# A nanobody against a putative endonuclease

The target was a putative endonuclease from the Hymenobacteraceae. Its binding site comprised a strand, a short loop and the helix that follows, together with a few residues farther along the chain.

Target sequence: MASHNYFVYITTNPKRTTLYTGVTNDLPRRLKEHFLNSGNPASFAGKYFCYNLIYYERHTHVEHAIVREKEIKKWNRSKKEELINSFNPFWKFLNLEVEDE

Starting nanobody (VHH) sequence: QVQLQESGGGLVQAGGSLRLSCAASGSTSSISNMGWYRQAPGKQRELVAAISPDGVAIYANSVKGRFTISRDNAANTVYLQMNSLKPEDTAVYYCNVEVRRNVLYSSDYWGQGTQVTVSS

Here is the predicted structure of the unmutated complex.
Amino acid sequence: MASHNYFVYITTNPKRTTLYTGVTNDLPRRLKEHFLNSGNPASFAGKYFCYNLIYYERHTHVEHAIVREKEIKKWNRSKKEELINSFNPFWKFLNLEVEDE
Amino acid sequence: QVQLQESGGGLVQAGGSLRLSCAASGSTSSISNMGWYRQAPGKQRELVAAISPDGVAIYANSVKGRFTISRDNAANTVYLQMNSLKPEDTAVYYCNVEVRRNVLYSSDYWGQGTQVTVSS
């Protein structure tokens, strides 16, 4: 029944020291954008090389995704790690799992 | 499954206040976001406000500063305090809850709606 895909997601740099939280309606395309913009200081994800996906969740309404993104952005690091660990305890980079191939 | 019971609507004069409530029952342990939408005659349903489990809220621009969303997680109830009501706020107000099963799948549940009518 739900035909809309809005994703709240968390990416990190290769050393897993910096986290970026985002929302998108096209996760594969957005991840490609993060990778292509690596090193570009115009955005947080570019400046800190946050192109490796470590967490994502799907929402059917954009407003639910936005509220959730805002909530996660208010969390301290430890609470973000609890969320990531509950889904991805080994912090594997998930980019290939969500590709549109 | 989640059942929603809305209350608090009615007729009020412009400038007045109403408080809407929506209690969720059933399989409530997986409720995440809750919110209020409204639909006026001849218009599309629109967001009024939404709130996360931790109390983070968003509002439509047309209601900011006048409406406050809140929730009681122990009672699985979401509220909408509506102050300084205007005739333009007249609509059927719908409660919505998001129920999350896992990272890929969520479902939405909707109340039957409660009429709010603001007379000038």
């Amino acid at each position: 029944m739900a035909s809309h895909n809005y994703f709240v997601y968390i990416t990190t740099n290769p050393k897993r020291t910096t986290l970026y939280t985002g929302v998108t309606n096209d996760l594969p395309r957005r991840l490609k954008e993060h990778f292509l913009n690596s090193g570009n200081p115009a955005s947080f994800a570019g400046k800190y090389f946050c192109y490796n996906l470590i967490y994502y969740e799907r929402h059917t309404h954009v407003e639910h995704a936005i509220v959730r993104e805002k909530e996660i952005k208010k969390w301290n690091r430890s609470k973000k790690e609890e969320l990531i660990n509950s889904f991805n305890p080994f912090w594997k980079f998930l980019n290939l799992e969500v590709e549109d191939e | 499954q989640v059942q929603l019971q809305e209350s608090g609507g009615g007729l009020v004069q412009a400038g007045g206040s109403l408080r809407l409530s929506c209690a969720a029952s059933g399989s409530t342990s997986s409720i995440s976001n809750m919110g209020w939408y409204r639909q006026a005659p001849g218009k599309q349903r629109e967001l009024v406000a939404a709130i996360s489990p931790d109390g983070v809220a968003i509002y439509a621009n047309s209601v900011k500063g006048r409406f406050t969303i809140s929730r009681d997680n122990a009672a699985n109830t979401v509220y909408l305090q509506m102050n300084s009501l205007k005739p333009e706020d007249t609509a059927v107000y719908y409660c919505n809850v998001e129920v999350r099963r896992n990272v890929l799948y969520s479902s939405d549940y909707w109340g039957q709606g409660t009429q709010v009518t603001v007379s000038s």

On the target, the strand ran from Tyr55 to His59, the loop held Thr60 and His61, and the helix presented residues from Glu63 to Lys74. The starting nanobody met the helix mainly with CDR1, CDR2 and nearby framework, and met the strand and loop with CDR3.

All structures and outcomes described here were computed, and none was measured in an experiment. Numbering is sequential along each chain and follows no antibody scheme. Below, residues belong to the nanobody unless marked as the target's. Each variant was made from, and compared with, the best design so far, called the incumbent.

## Around the target's loop and its neighbouring strand

The first variant had serine in place of Asn33 and proline in place of Ser106. What the pair did, in the model, was boost binding, and it became the incumbent. Asn33 in CDR1 had hydrogen-bonded to the backbone of target His64 and rested against target His64 and Val67, whereas serine kept only the packing on the histidine. Ser106 in CDR3 had scarcely reached target Arg58, His59 and Thr60, but proline lay against them.

Nearby, Glu98 gained packing on target His59 and a hydrogen bond to the backbone of target Thr60, although Arg100 and Asp108 lost hydrogen bonds to this stretch. Proline's ring plausibly added contact surface while stiffening CDR3, but neither mutation was tried alone.

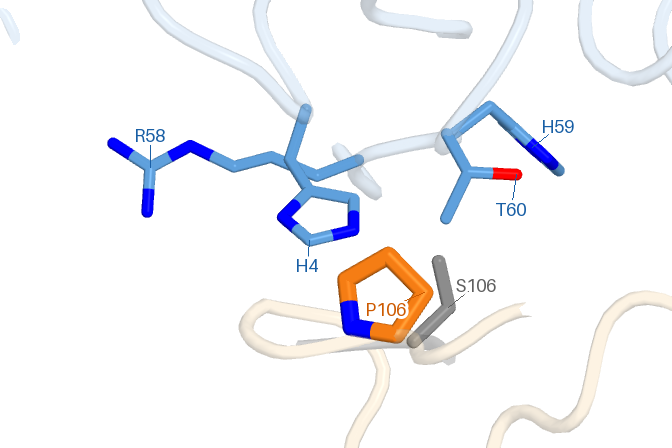
Proline in place of Ser106 beside target His4, Arg58, His59 and Thr60, with the old side chain gray, the new one orange and the target's residues blue. These views use one predicted model apiece and draw its polar contacts as dashes; some don't hold up in repeat predictions, and the text doesn't count them.

For the variant with phenylalanine in place of Ile51 and histidine in place of Val103, binding was expected to be far weaker than the incumbent's. No reliable bound structure emerged. Ile51 had only grazed target Val67, while Val103 had packed against target Glu57 and Phe87 and shared a backbone hydrogen bond with target Arg58. A bulkier ring may have disturbed either the base of CDR2 or the pairing with the strand.

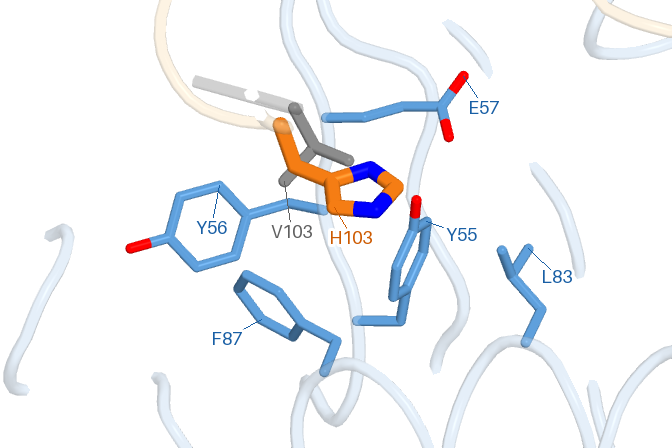
Histidine in place of Val103, overlaid on the earlier design's pose, near target Tyr55, Tyr56, Glu57 and Phe87.

Binding was evaluated for serine in place of Ala50 with glutamine in place of Asn96, which were predicted to hurt it severely. The nanobody could not be placed with confidence. Ala50 had sat at the edge of contact with target Glu63 and Val67, and Asn96 had hydrogen-bonded to target His64. The longer amide may have overshot its partner, or the new hydroxyl may have been buried without one.

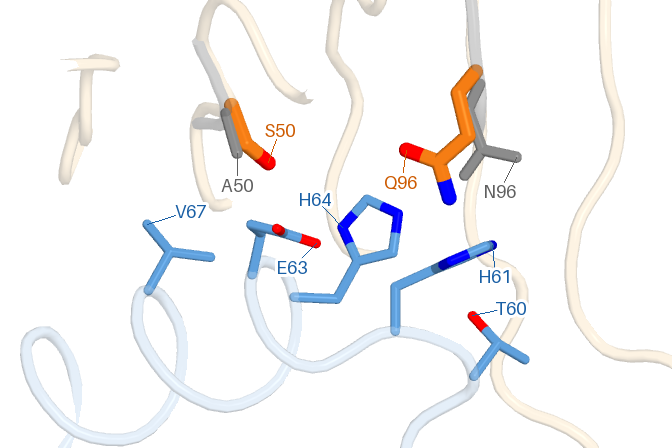
Serine in place of Ala50 and glutamine in place of Asn96, overlaid on the earlier design's pose, near target Glu63, His64 and Val67.

With threonine in place of Ser33 and aspartate in place of Glu98, predicted binding fell sharply. Threonine touched target His64 as serine had. Glu98, however, had hydrogen-bonded to target His59 and Thr60 and leaned on target His64, and aspartate hardly reached the histidines. CDR2 also lost packing on target Ile66 and Val67. Because aspartate keeps the charge but is one methylene shorter, lost reach was a likely cause.

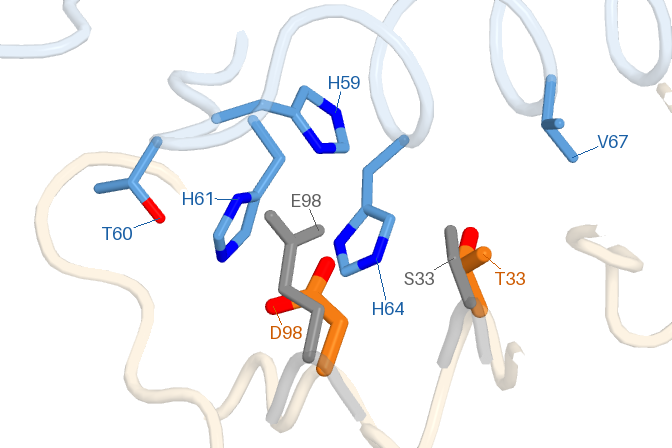
Aspartate in place of Glu98 and threonine in place of Ser33, with target His59, Thr60, His64 and Val67.

The variant with glycine in place of Glu98 and serine in place of Pro106 was predicted to associate far less readily than the incumbent. Glycine gave up the glutamate's hydrogen bonds, and serine only skimmed the surface that proline had covered. Arg100 and Leu104 also lost their hydrogen bonds to target Arg58. Although Val103 gained contact with target Tyr55 and Tyr56, CDR3 appeared to have loosened.

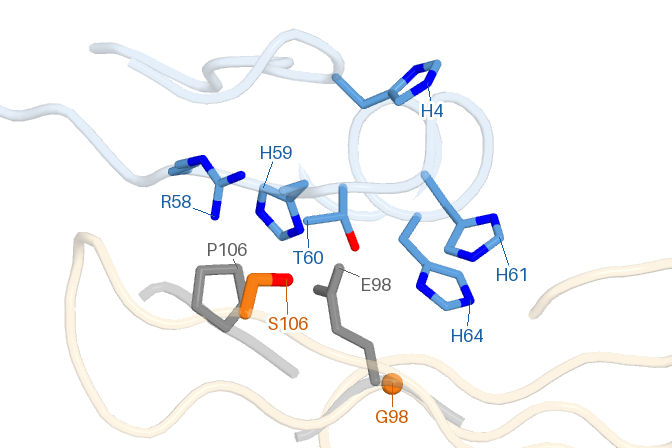
Serine in place of Pro106 and glycine in place of Glu98, with target Arg58, His59, Thr60 and His64.

What phenylalanine in place of Ser33 and glycine in place of Tyr105 did was greatly reduce computed binding. The arrangement of the complex was left uncertain. Ser33 had fitted against target His64, where a phenyl ring may have lacked room. Tyr105 had only brushed target Arg58, but a glycine there could have made CDR3 too flexible.

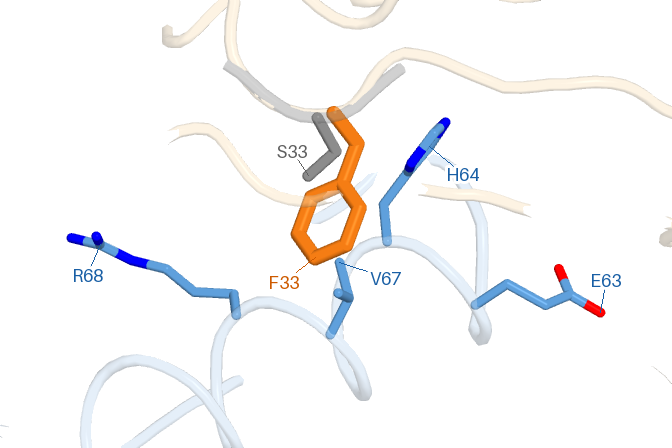
Phenylalanine in place of Ser33, overlaid on the earlier design's pose, near target Glu63, His64, Val67 and Arg68.

## The CDR2 turn and the tip of CDR3

For leucine in place of Pro53 with tyrosine in place of Asp54, expected binding was on par with that of the incumbent, which was retained. Position 53 stayed marginal to target Glu71. Asp54 had formed a salt bridge with target Lys79 and hydrogen bonds to target Trp75 and, through its backbone, target Glu71. Tyrosine merely packed on that glutamate. Relief of repulsion between the neighbouring acids may have offset the lost bonds.

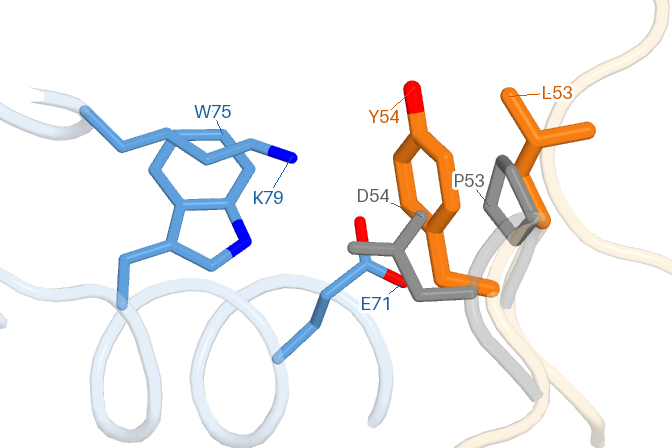
Tyrosine in place of Asp54 and leucine in place of Pro53, with target Glu71, Trp75 and Lys79.

Isoleucine in place of Val56 was evaluated with glutamine in place of Val103, and together they neither helped nor hurt predicted binding. Neither was kept. Isoleucine still lay on target Lys70, Glu71 and Lys74 but lost target Val67. Glutamine preserved valine's contacts, including the backbone bond to target Arg58, and added target Tyr55. Position 103 thus seemed able to accept a polar side chain when that pairing survived.

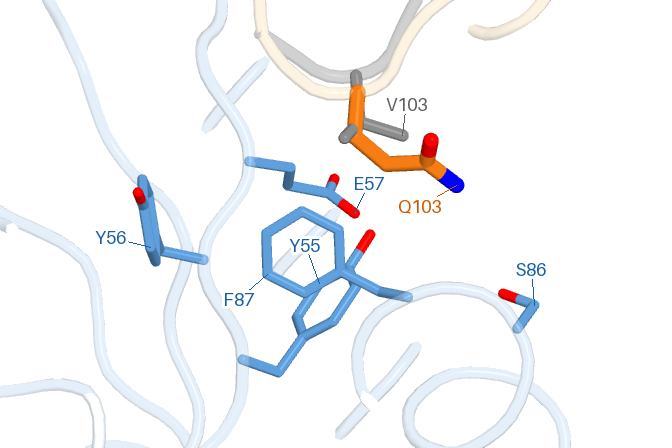
Glutamine in place of Val103, with target Tyr55, Tyr56, Glu57 and Phe87.

With serine in place of Asn102 and proline in place of Val103, modelled binding rose, and both mutations were carried forward. Neither residue at 102 touched the target consistently. Proline, like valine, packed against target Glu57 and Phe87 and kept the backbone bond to target Arg58, while Asp54 lost its bond to target Trp75. The contacts did not explain the gain. Proline can still accept a hydrogen bond at its carbonyl, and it may have held the loop in its bound shape.

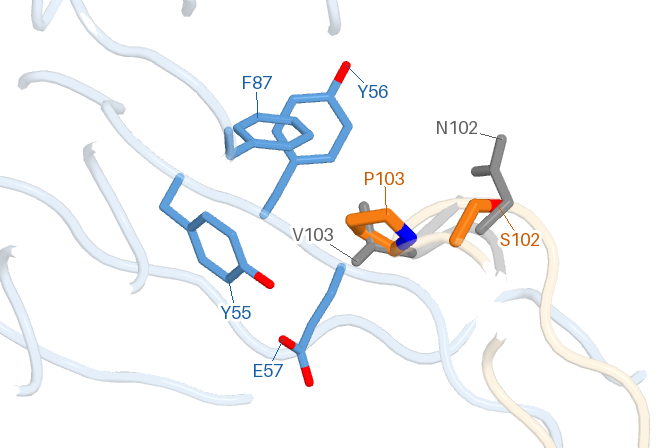
Proline in place of Val103 and serine in place of Asn102, with target Tyr55, Tyr56, Glu57 and Phe87.

## The helix face and the contacts along the strand

A variant bearing lysine in place of Ser52 and glycine in place of Glu98 was computed to associate much less readily than the new incumbent. It had no well-defined binding mode. Ser52 had nestled against target Val67 and hydrogen-bonded to target Glu71, and lysine, despite its complementary charge, may have been too long. Losing the bonds from Glu98 to target His59 and Thr60 could equally have been responsible.

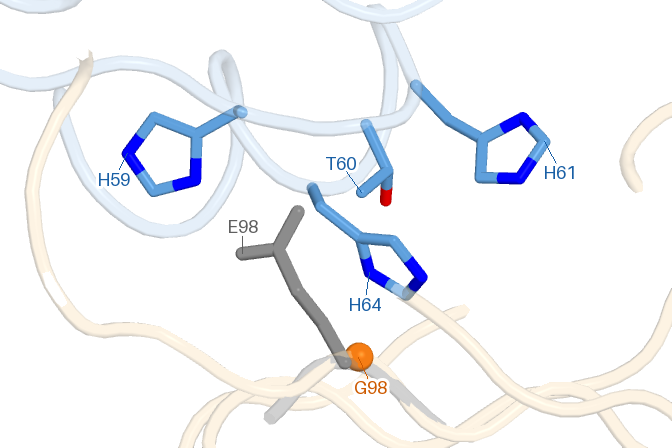
Glycine in place of Glu98, overlaid on the earlier design's pose, near target His59, Thr60, His61 and His64.

The predicted effect of asparagine in place of Ser33 and phenylalanine in place of Ile58 was to reduce binding greatly. Asparagine recovered its bond to the backbone of target His64. Ile58 had covered target Glu63, Ile66 and Lys70, and phenylalanine traded the lysine for target Val67. Tyr37, Ser52 and Glu98 each lost some packing, although Asp54 regained target Trp75. The rigid ring may have shifted the fit, but undoing the serine mutation could also have contributed.

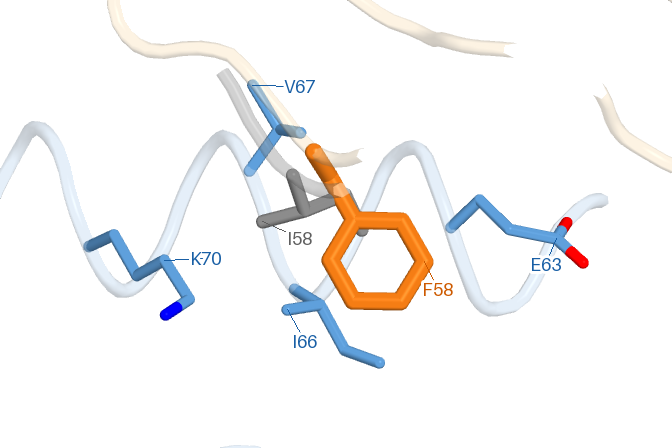
Phenylalanine in place of Ile58, with target Glu63, Ile66, Val67 and Lys70.

For the variant with asparagine in place of Ala50 and lysine in place of Pro103, binding was expected to be much weaker. No dependable complex was obtained. Asparagine may have crowded target Glu63 and Val67, which alanine had only approached. Lysine removed proline's constraint beside target Phe87, and any attraction to target Glu57 was evidently insufficient to rescue the pair.

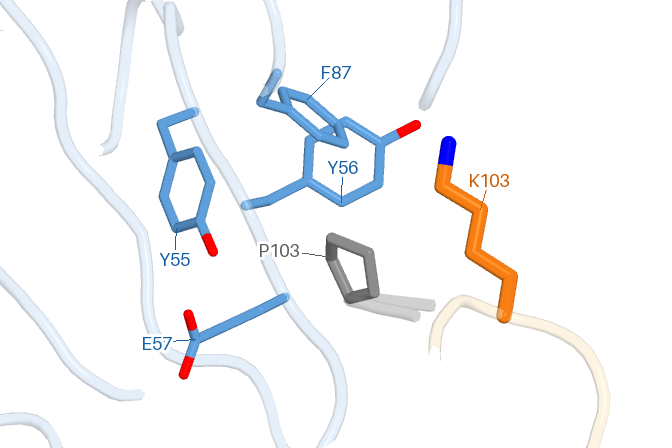
Lysine in place of Pro103, overlaid on the earlier design's pose, near target Tyr55, Tyr56, Glu57 and Phe87.

Binding was evaluated for aspartate in place of Ala50 with asparagine in place of Ser52, which hurt it badly in the model. The nanobody's placement was again unresolved. Aspartate would have brought a negative charge near target Glu63, and asparagine may not have fitted serine's niche against target Val67 and Glu71. Each polar replacement of Ala50 had accompanied a large loss, though always alongside another mutation.

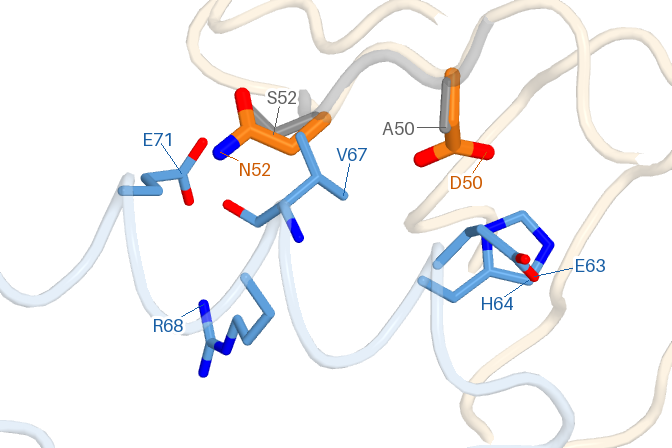
Asparagine in place of Ser52 and aspartate in place of Ala50, overlaid on the earlier design's pose, near target Glu63, Val67 and Glu71.

With leucine in place of both Ile51 and Pro106, predicted binding fell. Position 51 remained peripheral to target Val67, and Leu106 covered target Arg58, His59 and Thr60 as proline had. Arg100 lost a salt bridge with target Glu57 and exchanged packing on target His59 for a hydrogen bond, while Ala50 and Asp54 gained contacts. These mixed changes offered no clear explanation, but proline's rigidity may have mattered beyond its surface.

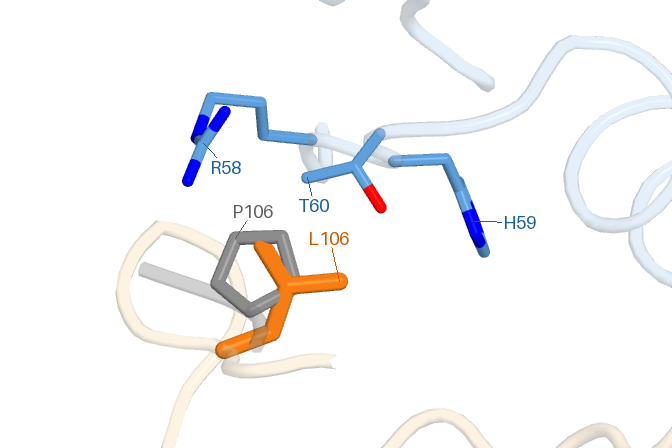
Leucine in place of Pro106, with target Arg58, His59 and Thr60.

The variant with threonine in place of Ile58 and glycine in place of Pro103 was predicted to associate far less readily. Threonine touched only target Val67, abandoning target Glu63, Ile66 and Lys70. Glycine lost the packing on target Glu57 and Phe87 and the backbone bond to target Arg58. Nonpolar surface had been removed from both sides of the interface, and either loss could have been costly.

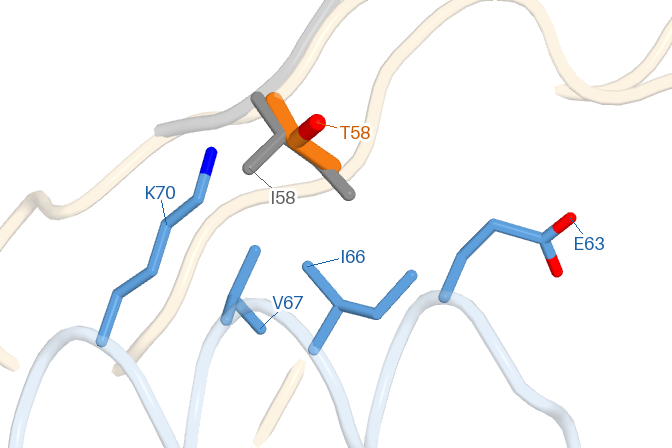
Threonine in place of Ile58, with target Glu63, Ile66, Val67 and Lys70.

## Between the target's strand and helix

What arginine in place of Gly35 and methionine in place of Pro103 did was cut modelled binding steeply. No bound geometry could be trusted. Gly35 had lain just at the reach of target His64, probably leaving too little space for arginine. Methionine, although nonpolar, lacked the ring that may have steadied CDR3 against target Glu57, Arg58 and Phe87.

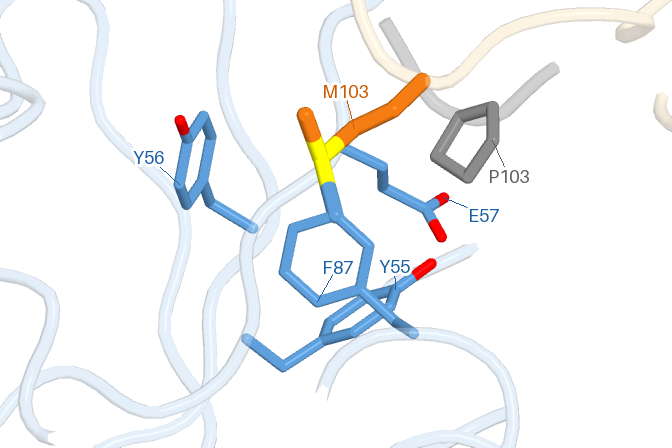
Methionine in place of Pro103, with target Tyr55, Tyr56, Glu57 and Phe87.

For histidine in place of Pro53 with glutamine in place of Arg100, expected binding was stronger, and this variant became the incumbent. Proline had hardly met target Glu71, whereas histidine, which has a backbone NH, made a backbone hydrogen bond to it. Arg100 had packed on target Glu57 and His59 and formed a salt bridge with the former, but had also sat near the like charge of target Arg68.

Glutamine kept only arginine's hydrogen bond to the backbone of target Arg58. Elsewhere, Asp54 regained its bond to target Trp75, and Pro106 reached target His4. The new bonds, the relief of repulsion or both may have accounted for the gain.

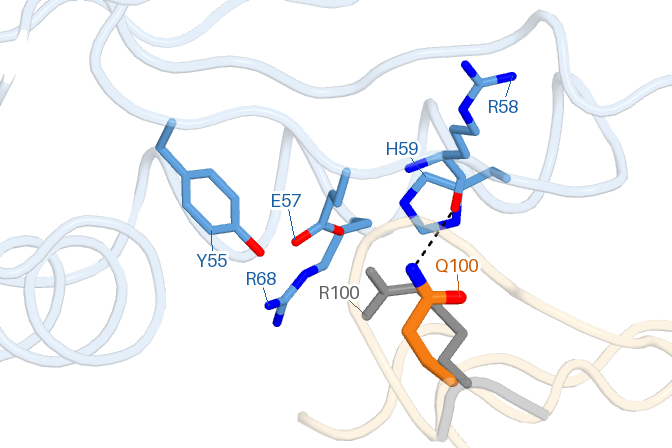
Glutamine in place of Arg100, with target Glu57, Arg58, His59 and Arg68.

Binding was evaluated for alanine in place of Gly35 with phenylalanine in place of Gln100, which were predicted neither to help nor to hurt, so the incumbent stood. Alanine, like glycine, only grazed target His64. Phenylalanine exchanged the hydrogen bond to target Arg58 for packing on target Glu57 and His59. Val56 took over contact with target Val67 from Ile58, and Pro106 lost target His4. The gains and losses apparently balanced.

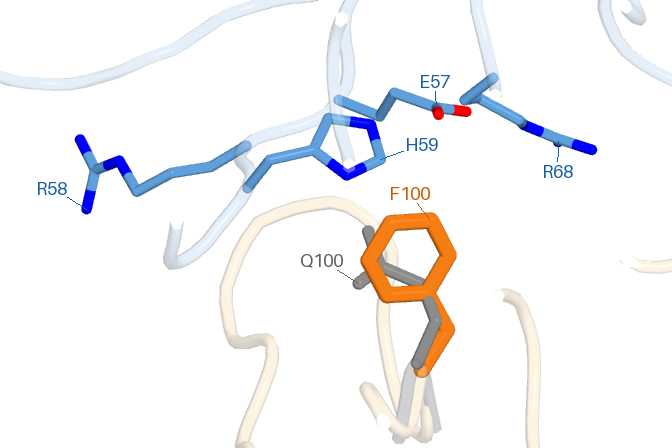
Phenylalanine in place of Gln100, with target Glu57, Arg58, His59 and Arg68.

## The interface as a whole

The best design carried Ser33, His53, Gln100, Ser102, Pro103 and Pro106. It was predicted to bind far better than the starting nanobody, and its interface was modelled with confidence.

Final sequence: QVQLQESGGGLVQAGGSLRLSCAASGSTSSISSMGWYRQAPGKQRELVAAISHDGVAIYANSVKGRFTISRDNAANTVYLQMNSLKPEDTAVYYCNVEVQRSPLYPSDYWGQGTQVTVSS

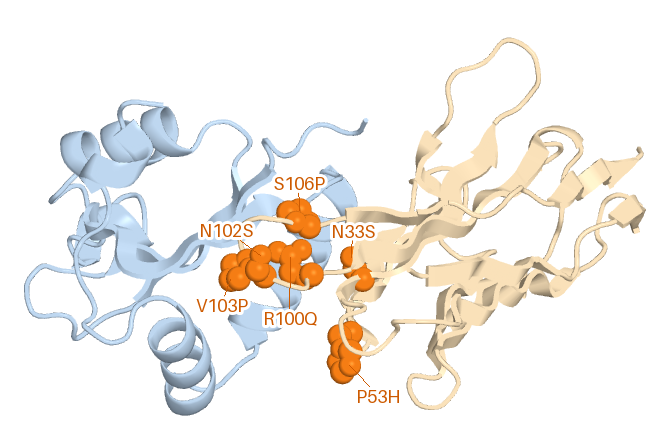
The whole final complex, with the target pale blue, the nanobody pale orange and the side chains that differ from the start as orange spheres.

Along the target's strand and loop, the predictions favored a constrained CDR3, with prolines at 103 and 106, an intact backbone bond to target Arg58, and a glutamate at 98 long enough to reach target His59 and Thr60. Position 100, near target Arg68, did well with an uncharged side chain, whether amide or aromatic.

Along the helix, they favored small residues at 33, 35 and 50, serine at 52 and a backbone donor at 53 for target Glu71, and branched aliphatic side chains at 56 and 58. Asn96 supplied a hydrogen bond to target His64. Tyr37 and Leu47 held target Glu63, and Asp108 and Trp110 met target His61, though these were never varied.

The predictions disfavored bulk facing target His64, polar groups at 50, longer side chains at 52, a shortened residue at 98, an aromatic or small polar residue at 58, and new glycines in CDR3. Histidine, lysine and methionine at 103 also accompanied large losses, although glutamine was tolerated. Because mutations always came in pairs, each of these preferences remained an inference, firmest where several variants agreed.